# Side-chain replacements in a minibinder against a UPF0102 protein

An arginine projected from a strand of the target, UPF0102 protein A2W24_02590 from the Patescibacteria group. In the starting complex, a 93-residue minibinder paired its own strand 4 with that strand and reached the arginine with a glutamate from helix 2.

Target sequence: MKQFNRQTGKKAEALAVAVLREKGYKILEQNWGNKFGEIDIIAQDGKTLVFVEVKAKTGTNLGTPEEMVGQGKLGKVQQMAMRYLEGKDVPCRIDVVAVVLEASGELERLTHYENVY

Starting binder sequence: QRRRSIDEQIRVLEREARRYARTDPHRARALRKAIDGLRESRREFRAAGALRSVYVTAGRLKEYPDAIVLMLDIRDRRTGRTLETFAVEQSLQ

Predicted complex (target, then binder):
Amino acid sequence: MKQFNRQTGKKAEALAVAVLREKGYKILEQNWGNKFGEIDIIAQDGKTLVFVEVKAKTGTNLGTPEEMVGQGKLGKVQQMAMRYLEGKDVPCRIDVVAVVLEASGELERLTHYENVY
Amino acid sequence: QRRRSIDEQIRVLEREARRYARTDPHRARALRKAIDGLRESRREFRAAGALRSVYVTAGRLKEYPDAIVLMLDIRDRRTGRTLETFAVEQSLQ
């Protein structure tokens, strides 16, 4: 059971990277972090640094980003983002990519929510 | 200048899905997946009281050897900023 979730997460992250690249983002980091936490994707959208949380699920309404990811997780992403920035004052935001997969593993729908925190 | 409300874009995609239903069923299925996604976004924006403050861009459809991908942006009417991009994929195999 736990390994199925890991495989779903890796597929979802790859799809998120593909969509971000199609939108013209530059991917700077994947799975960046330390023992205190992790950021799934760090990307550049023009001058703006973008911290991305990826969430995968099967076959339901996506809901709001807060319902899918939980407010505690977004707070942790913000804390890790501040560690990445090391006090630099650059334009930045937090995004969520929600991925719905079919049972086959094929993408059913991907939604990229910008600036959710 | 194709700044459609979510409802208008759903209606456009519904007409296209019917048009292709017999001649290009993979495209019709991709369009129906996009309709389902827009209906979910409509519910979210309606619940947030923001349905009238967004618009949908014209879709971008790309065909690959093994799939059709359709991408749509939902943007803030006041700022033009993208709030959501969603993508759907339909296998050709």

All structures and binding outcomes here were predicted by computation, and none was measured.

## Design 1: R43→F, E44→H and L83→V

In binder helix 2, R43 had no lasting target contact, while E44 grazed target G63, T64 and Y113. L83, in strand 4, shared a backbone hydrogen bond with target E114. With all three replaced, predicted affinity was essentially unchanged, and the starting design was retained.

Neither F43 nor H44 engaged the target steadily. V83 kept the hydrogen bond, which probably asked little of the side chain.

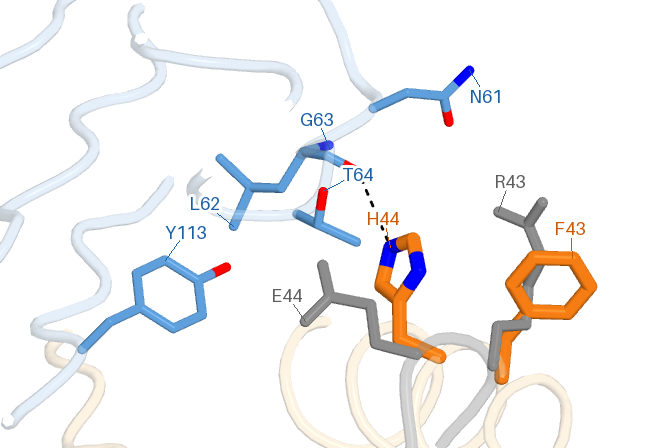
E44→H and R43→F near target G63, T64 and Y113, with old side chains in gray, new ones in orange and target residues in blue. Each close-up shows one of several predicted models, with close polar atoms joined by dashes; the description keeps to bonds found in a majority of the models.

## Design 2: M71→R and E89→S

M71, in binder strand 3, rested against target helix residues E22 and K23, and E89, in strand 4, lay against target L107. The variant was expected to be a far weaker binder and was set aside.

It could not be placed reliably on the target. Arginine may have been repelled by K23, but the two replacements were not separated here.

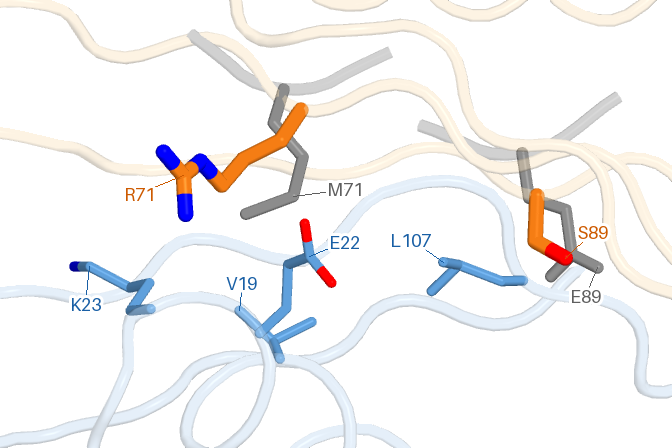
M71→R and E89→S with target V19, E22, K23 and L107.

## Design 3: F86→V

The ring of F86, in binder strand 4, leaned on target T111. Replacing it with valine increased predicted affinity greatly, giving a new best design so far.

V86 touched target R109 instead. Valine branches close to the backbone and favors strands, so it may have steadied the pairing while removing a ring that fitted awkwardly.

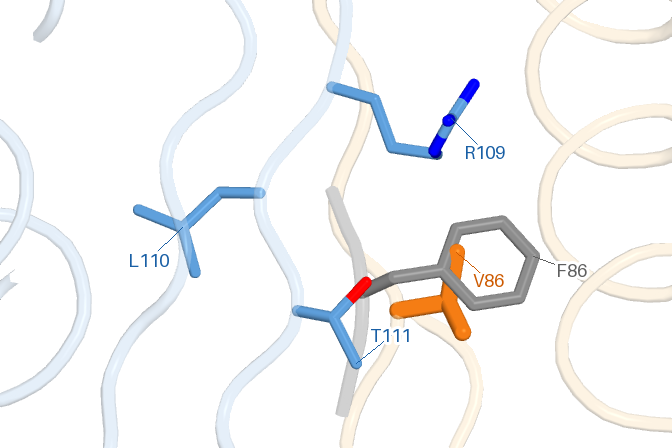
F86→V with target R109, L110 and T111.

## Design 4: M71→V

In the best design so far, M71 reached from strand 3 to target E22. Valine here was expected to reduce affinity sharply, so methionine stayed.

V71 made no lasting contact, and binder A87 lost its packing against target L110. Methionine's long, flexible chain probably spanned a gap that valine could not.

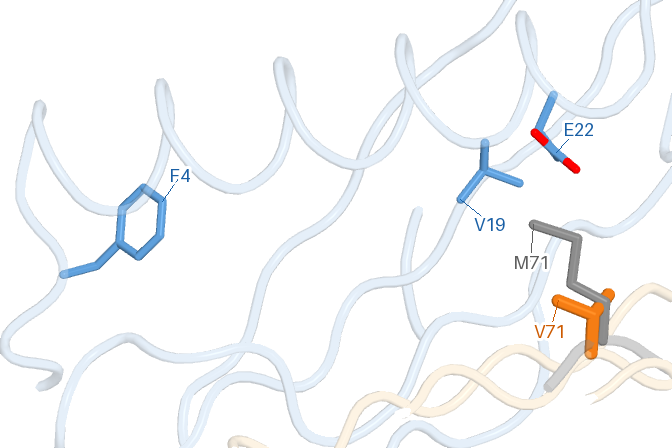
M71→V with target F4, V19 and E22.

## Design 5: A87→L

A87, in binder strand 4, both touched target L110 and shared a backbone hydrogen bond with it. Predicted affinity decreased steeply with leucine, which was not kept.

L87 preserved the hydrogen bond and reached target V19, but no longer packed against L110, and binder M71 lost contact with target E22. Leucine may have been too bulky for the space between the target's strand and helix.

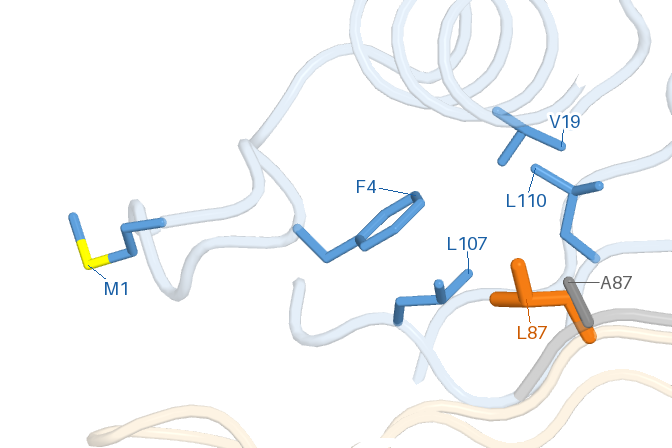
A87→L with target V19, L107 and L110.

## Design 6: E89→S

This time E89, the strand 4 neighbor of target L107, was replaced alone. The result was expected to be a much weaker binder, and glutamate remained.

S89 still touched L107, but the salt bridge between binder E40 and target R109 disappeared. Glutamate's length or charge may have helped to position the binder, although the local contacts did not explain the loss.

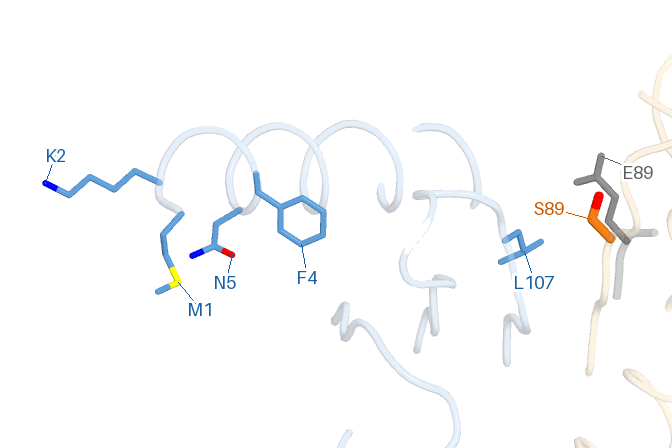
E89→S with target K2, F4, N5 and L107.

## Design 7: D66→Y and T82→H

Both replacements fell in binder loops, where D66 had no steady partner and T82 rested on target E114. Together they were expected to reduce affinity greatly, and neither was carried forward.

The prediction gave no trustworthy arrangement of the complex. Histidine might have disturbed the entry to strand 4, or tyrosine the shape of its own loop.

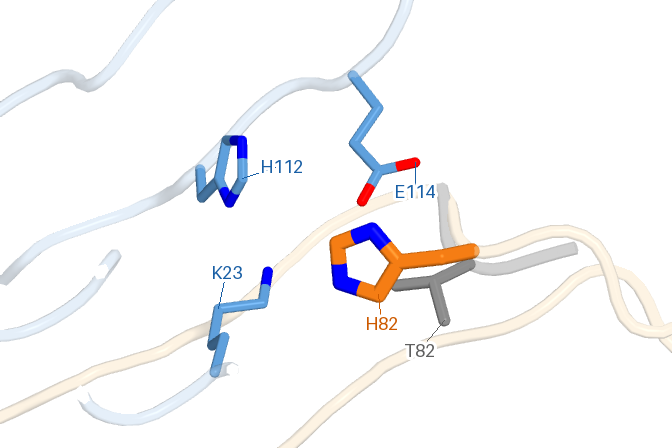
T82→H with target K23, H112 and E114.

## Design 8: D66→P and V88→F

Binder loop residue D66 lacked a regular target contact, whereas V88, in strand 4, lay against target R109. With proline and phenylalanine in their places, predicted affinity decreased markedly, and the pair was dropped.

F88 still touched R109, but the binder shifted. Its R29 and R81 formed salt bridges with target E106 and E114, respectively, and its Y64 met target L15. Meanwhile, E114 lost its packing with binder T82 and its backbone bond with L83. The new contacts apparently could not compensate for a frayed strand pairing, whichever replacement caused it.

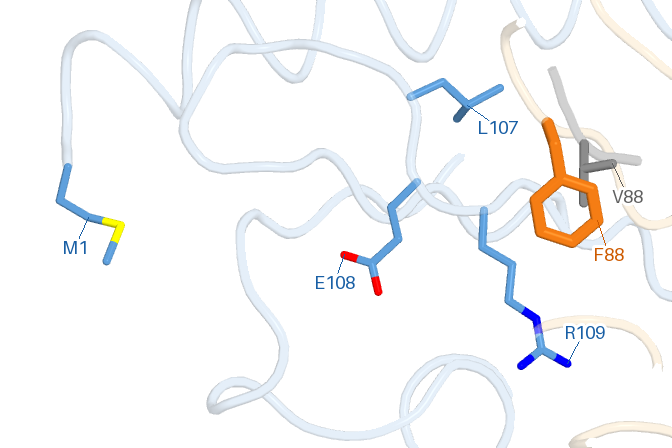
V88→F with target L107, E108 and R109.

## Design 9: E84→Q and A87→V

In binder strand 4, E84 lay across target T111 and Y113, and A87 touched and hydrogen-bonded to target L110. These replacements were expected to enhance affinity, and both joined V86 in the best design so far.

Q84 kept the same neighbors without the negative charge. V87 reached target V19 while retaining both interactions with L110, which leucine had not managed. Valine plausibly filled the space without crowding it, though glutamine may have contributed to the gain.

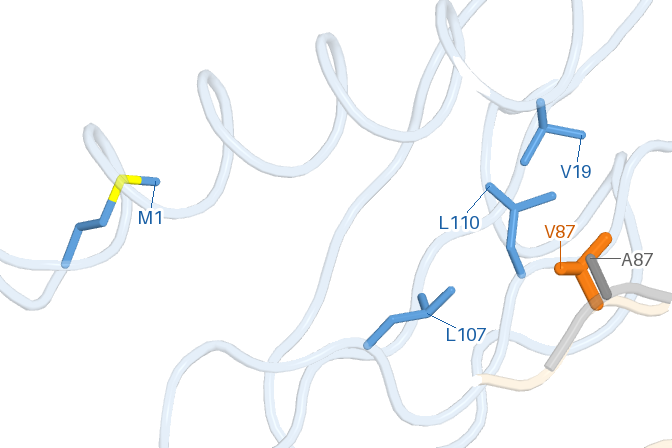
A87→V with target V19, L107 and L110.

## Design 10: D36→R

D36, in binder helix 2, only brushed target R109. Reversing its charge left predicted affinity about level, and the best design so far kept aspartate.

R36 formed a salt bridge with target E108. Binder K33 also gained a hydrogen bond to the backbone of target L107, and binder E40 settled against R109. Such polar contacts compete with water, which may be why they added so little.

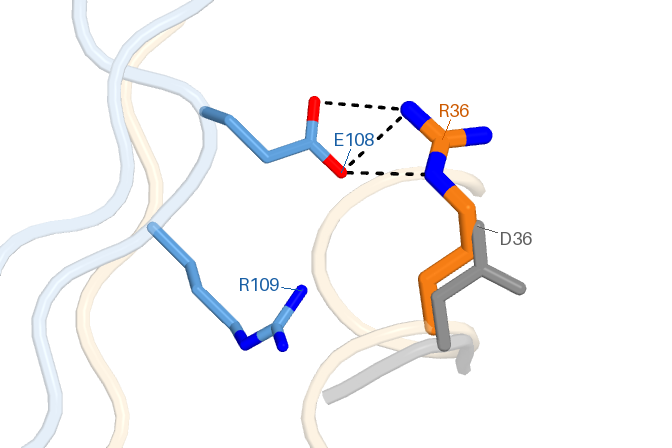
D36→R with target E108 and R109.

## Design 11: K33→N, K62→Y and M71→E

Binder K33, in helix 2, formed a salt bridge with target E102. K62, in strand 2, lay against target E22 and paired with its charge, while M71, in strand 3, touched target K23. The triple variant was expected to be a far weaker binder and was discarded.

No dependable binding position emerged. Removing two lysines and adding a glutamate probably suited these acidic neighbors poorly, but no single replacement could be blamed.

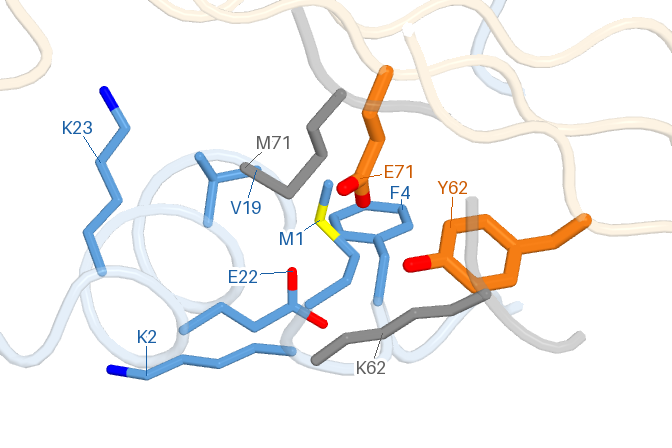
M71→E and K62→Y with target V19, E22 and K23.

## Design 12: E89→D

Aspartate preserved the charge of binder E89 while shortening the side chain that lay against target L107. A large decrease in predicted affinity followed, so E89 stayed.

D89 scarcely reached L107. Binder K33 gained a hydrogen bond to that residue's backbone, and binder V86 lost contact with target R109. Since serine had also fared poorly, glutamate's reach seemed to matter, and charge alone was insufficient.

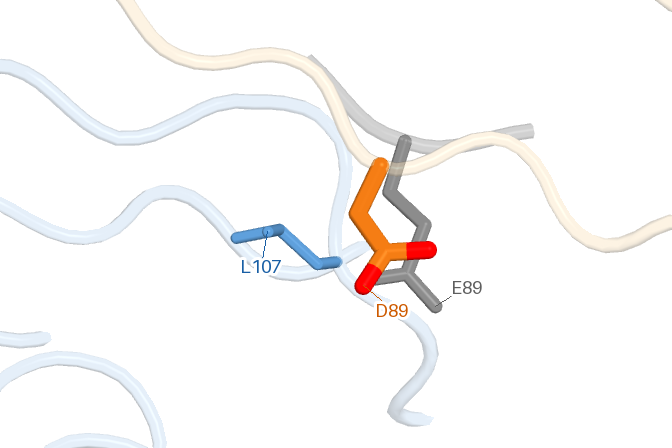
E89→D with target L107.

## Design 13: A30→L, D36→R and L83→K

In binder helix 2, A30 had no stable target contact and D36 skimmed target R109. In strand 4, L83 held the backbone bond to target E114. This combination was expected to be a stronger binder, and all three replacements entered the best design so far.

L30 made no steady contact, R36 bridged to target E108, and K83 kept the backbone bond. Binder K33 gained its hydrogen bond to target L107, while V86 lost its packing on R109. D36→R alone had made no clear difference, so at least one companion was probably needed. Leucine may have stabilized the helix, or lysine complemented the charge of E114, but the contacts did not settle this.

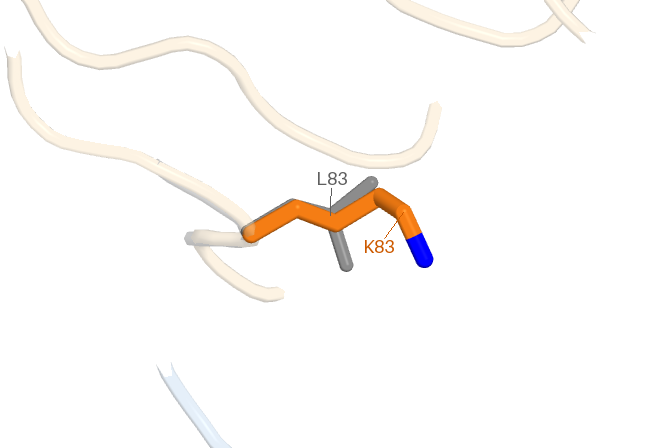
L83→K, with no target residue near enough to be drawn.

## Design 14: Y64→N, T85→F and V88→A

Y64, in binder strand 2, lightly touched target E22. In strand 4, T85 packed against and hydrogen-bonded to target K23 and paired its backbone with target H112, while V88 rested on target R109. Predicted affinity decreased drastically with these replacements, and none was adopted.

The complex could not be modelled with confidence. Phenylalanine lacks threonine's hydroxyl and may have crowded K23, though shrinking the other two side chains could also have hurt.

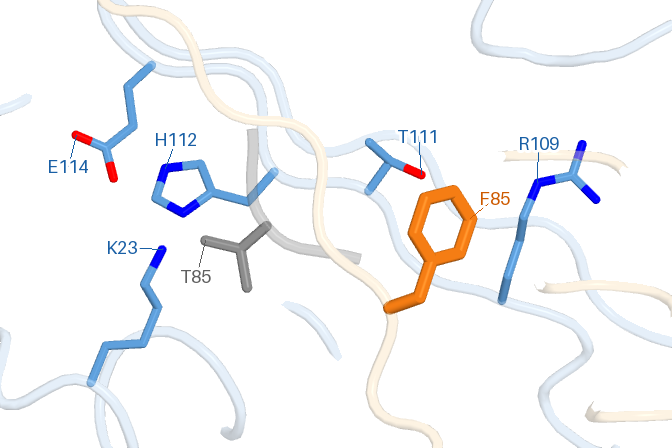
T85→F, laid onto the earlier design's pose, with target K23, T111 and H112.

## Design 15: T85→L

Here binder T85, with its links to target K23 and H112, was the only residue replaced. Leucine was expected to reduce affinity severely, so threonine was retained.

L85 lost those links and met target R109 as the binder moved. Binder Y64 settled on target E22, and K83 on target T111 and Y113. However, binder E44 lost its packing on Y113, and both T82 and K83 let go of target E114. A small, hydrogen-bonding side chain at position 85 probably helped to keep the strands aligned.

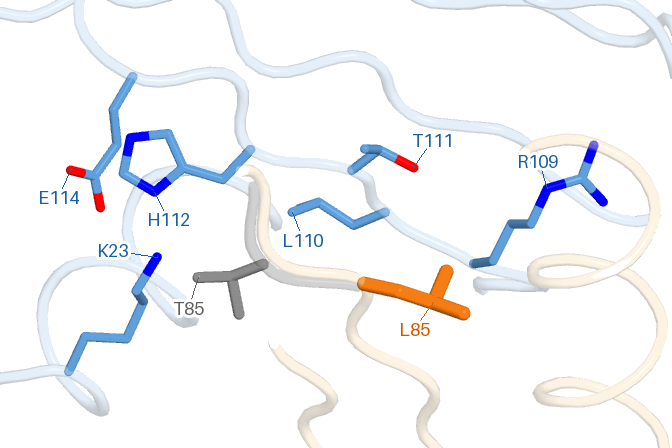
T85→L with target K23, R109, H112 and E114.

## Design 16: K33→M

From binder helix 2, K33 made a salt bridge with target E102 and a hydrogen bond to the backbone of target L107. Predicted affinity held roughly steady with methionine, and the replacement was not carried forward.

M33 gave up both interactions and lay against target E108. Either the new packing offset the loss, or the lysine's contacts had contributed little.

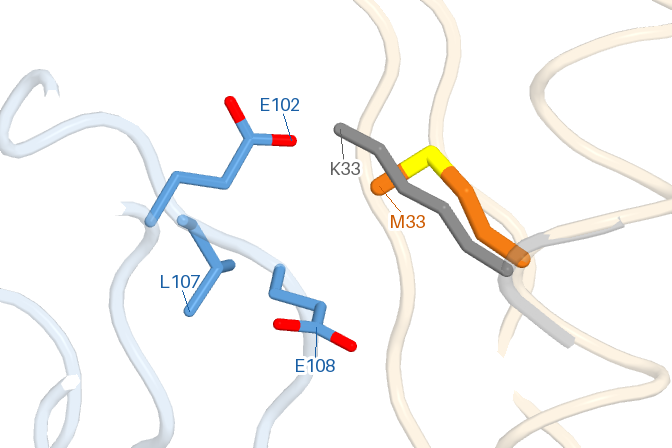
K33→M with target E102, L107 and E108.

## The best design overall

Design 13 finished best, carrying A30→L, D36→R, L83→K, E84→Q, F86→V and A87→V. Its interface was modelled with confidence, and it was expected to be a far stronger binder than the starting design.

Final binder sequence: QRRRSIDEQIRVLEREARRYARTDPHRARLLRKAIRGLRESRREFRAAGALRSVYVTAGRLKEYPDAIVLMLDIRDRRTGRTKQTVVVEQSLQ

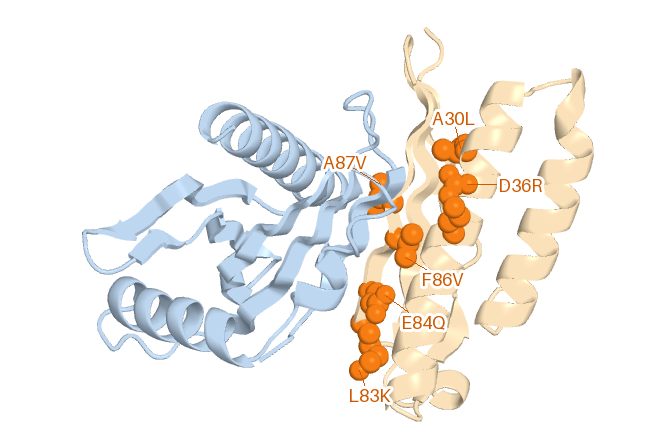
The whole final complex, with the target in pale blue, the binder in pale orange and side chains that differ from the start as orange spheres.

## What the predictions favored

The predictions favored a binder whose strand 4 paired, through the backbones of residues 83, 85 and 87, with target E114, H112 and L110. Compact, branched side chains suited its center: threonine at 85 to hydrogen-bond with target K23, valine at 86, valine at 87 against target V19 and L110, and valine at 88 against target R109. Nearby, binder Q84 covered target T111 and Y113, and T82 met E114. Positions 82, 84 and 88 were changed only alongside others, so their preferences were less certain.

Longer side chains were preferred around that center. Methionine at binder position 71 reached target E22 and K23, with K62 pairing with E22. Glutamate at 89 outperformed shorter residues, although it was not among the final model's steady contacts. Helix 2 offered lysine and arginine to target E102 and E108, but gaining or losing one such salt bridge scarcely changed predicted affinity.

The changes to avoid were bulky side chains at binder positions 85 to 87, and possibly 88, shorter ones at 71 or 89, and replacements that pulled strand 4 away from target E114.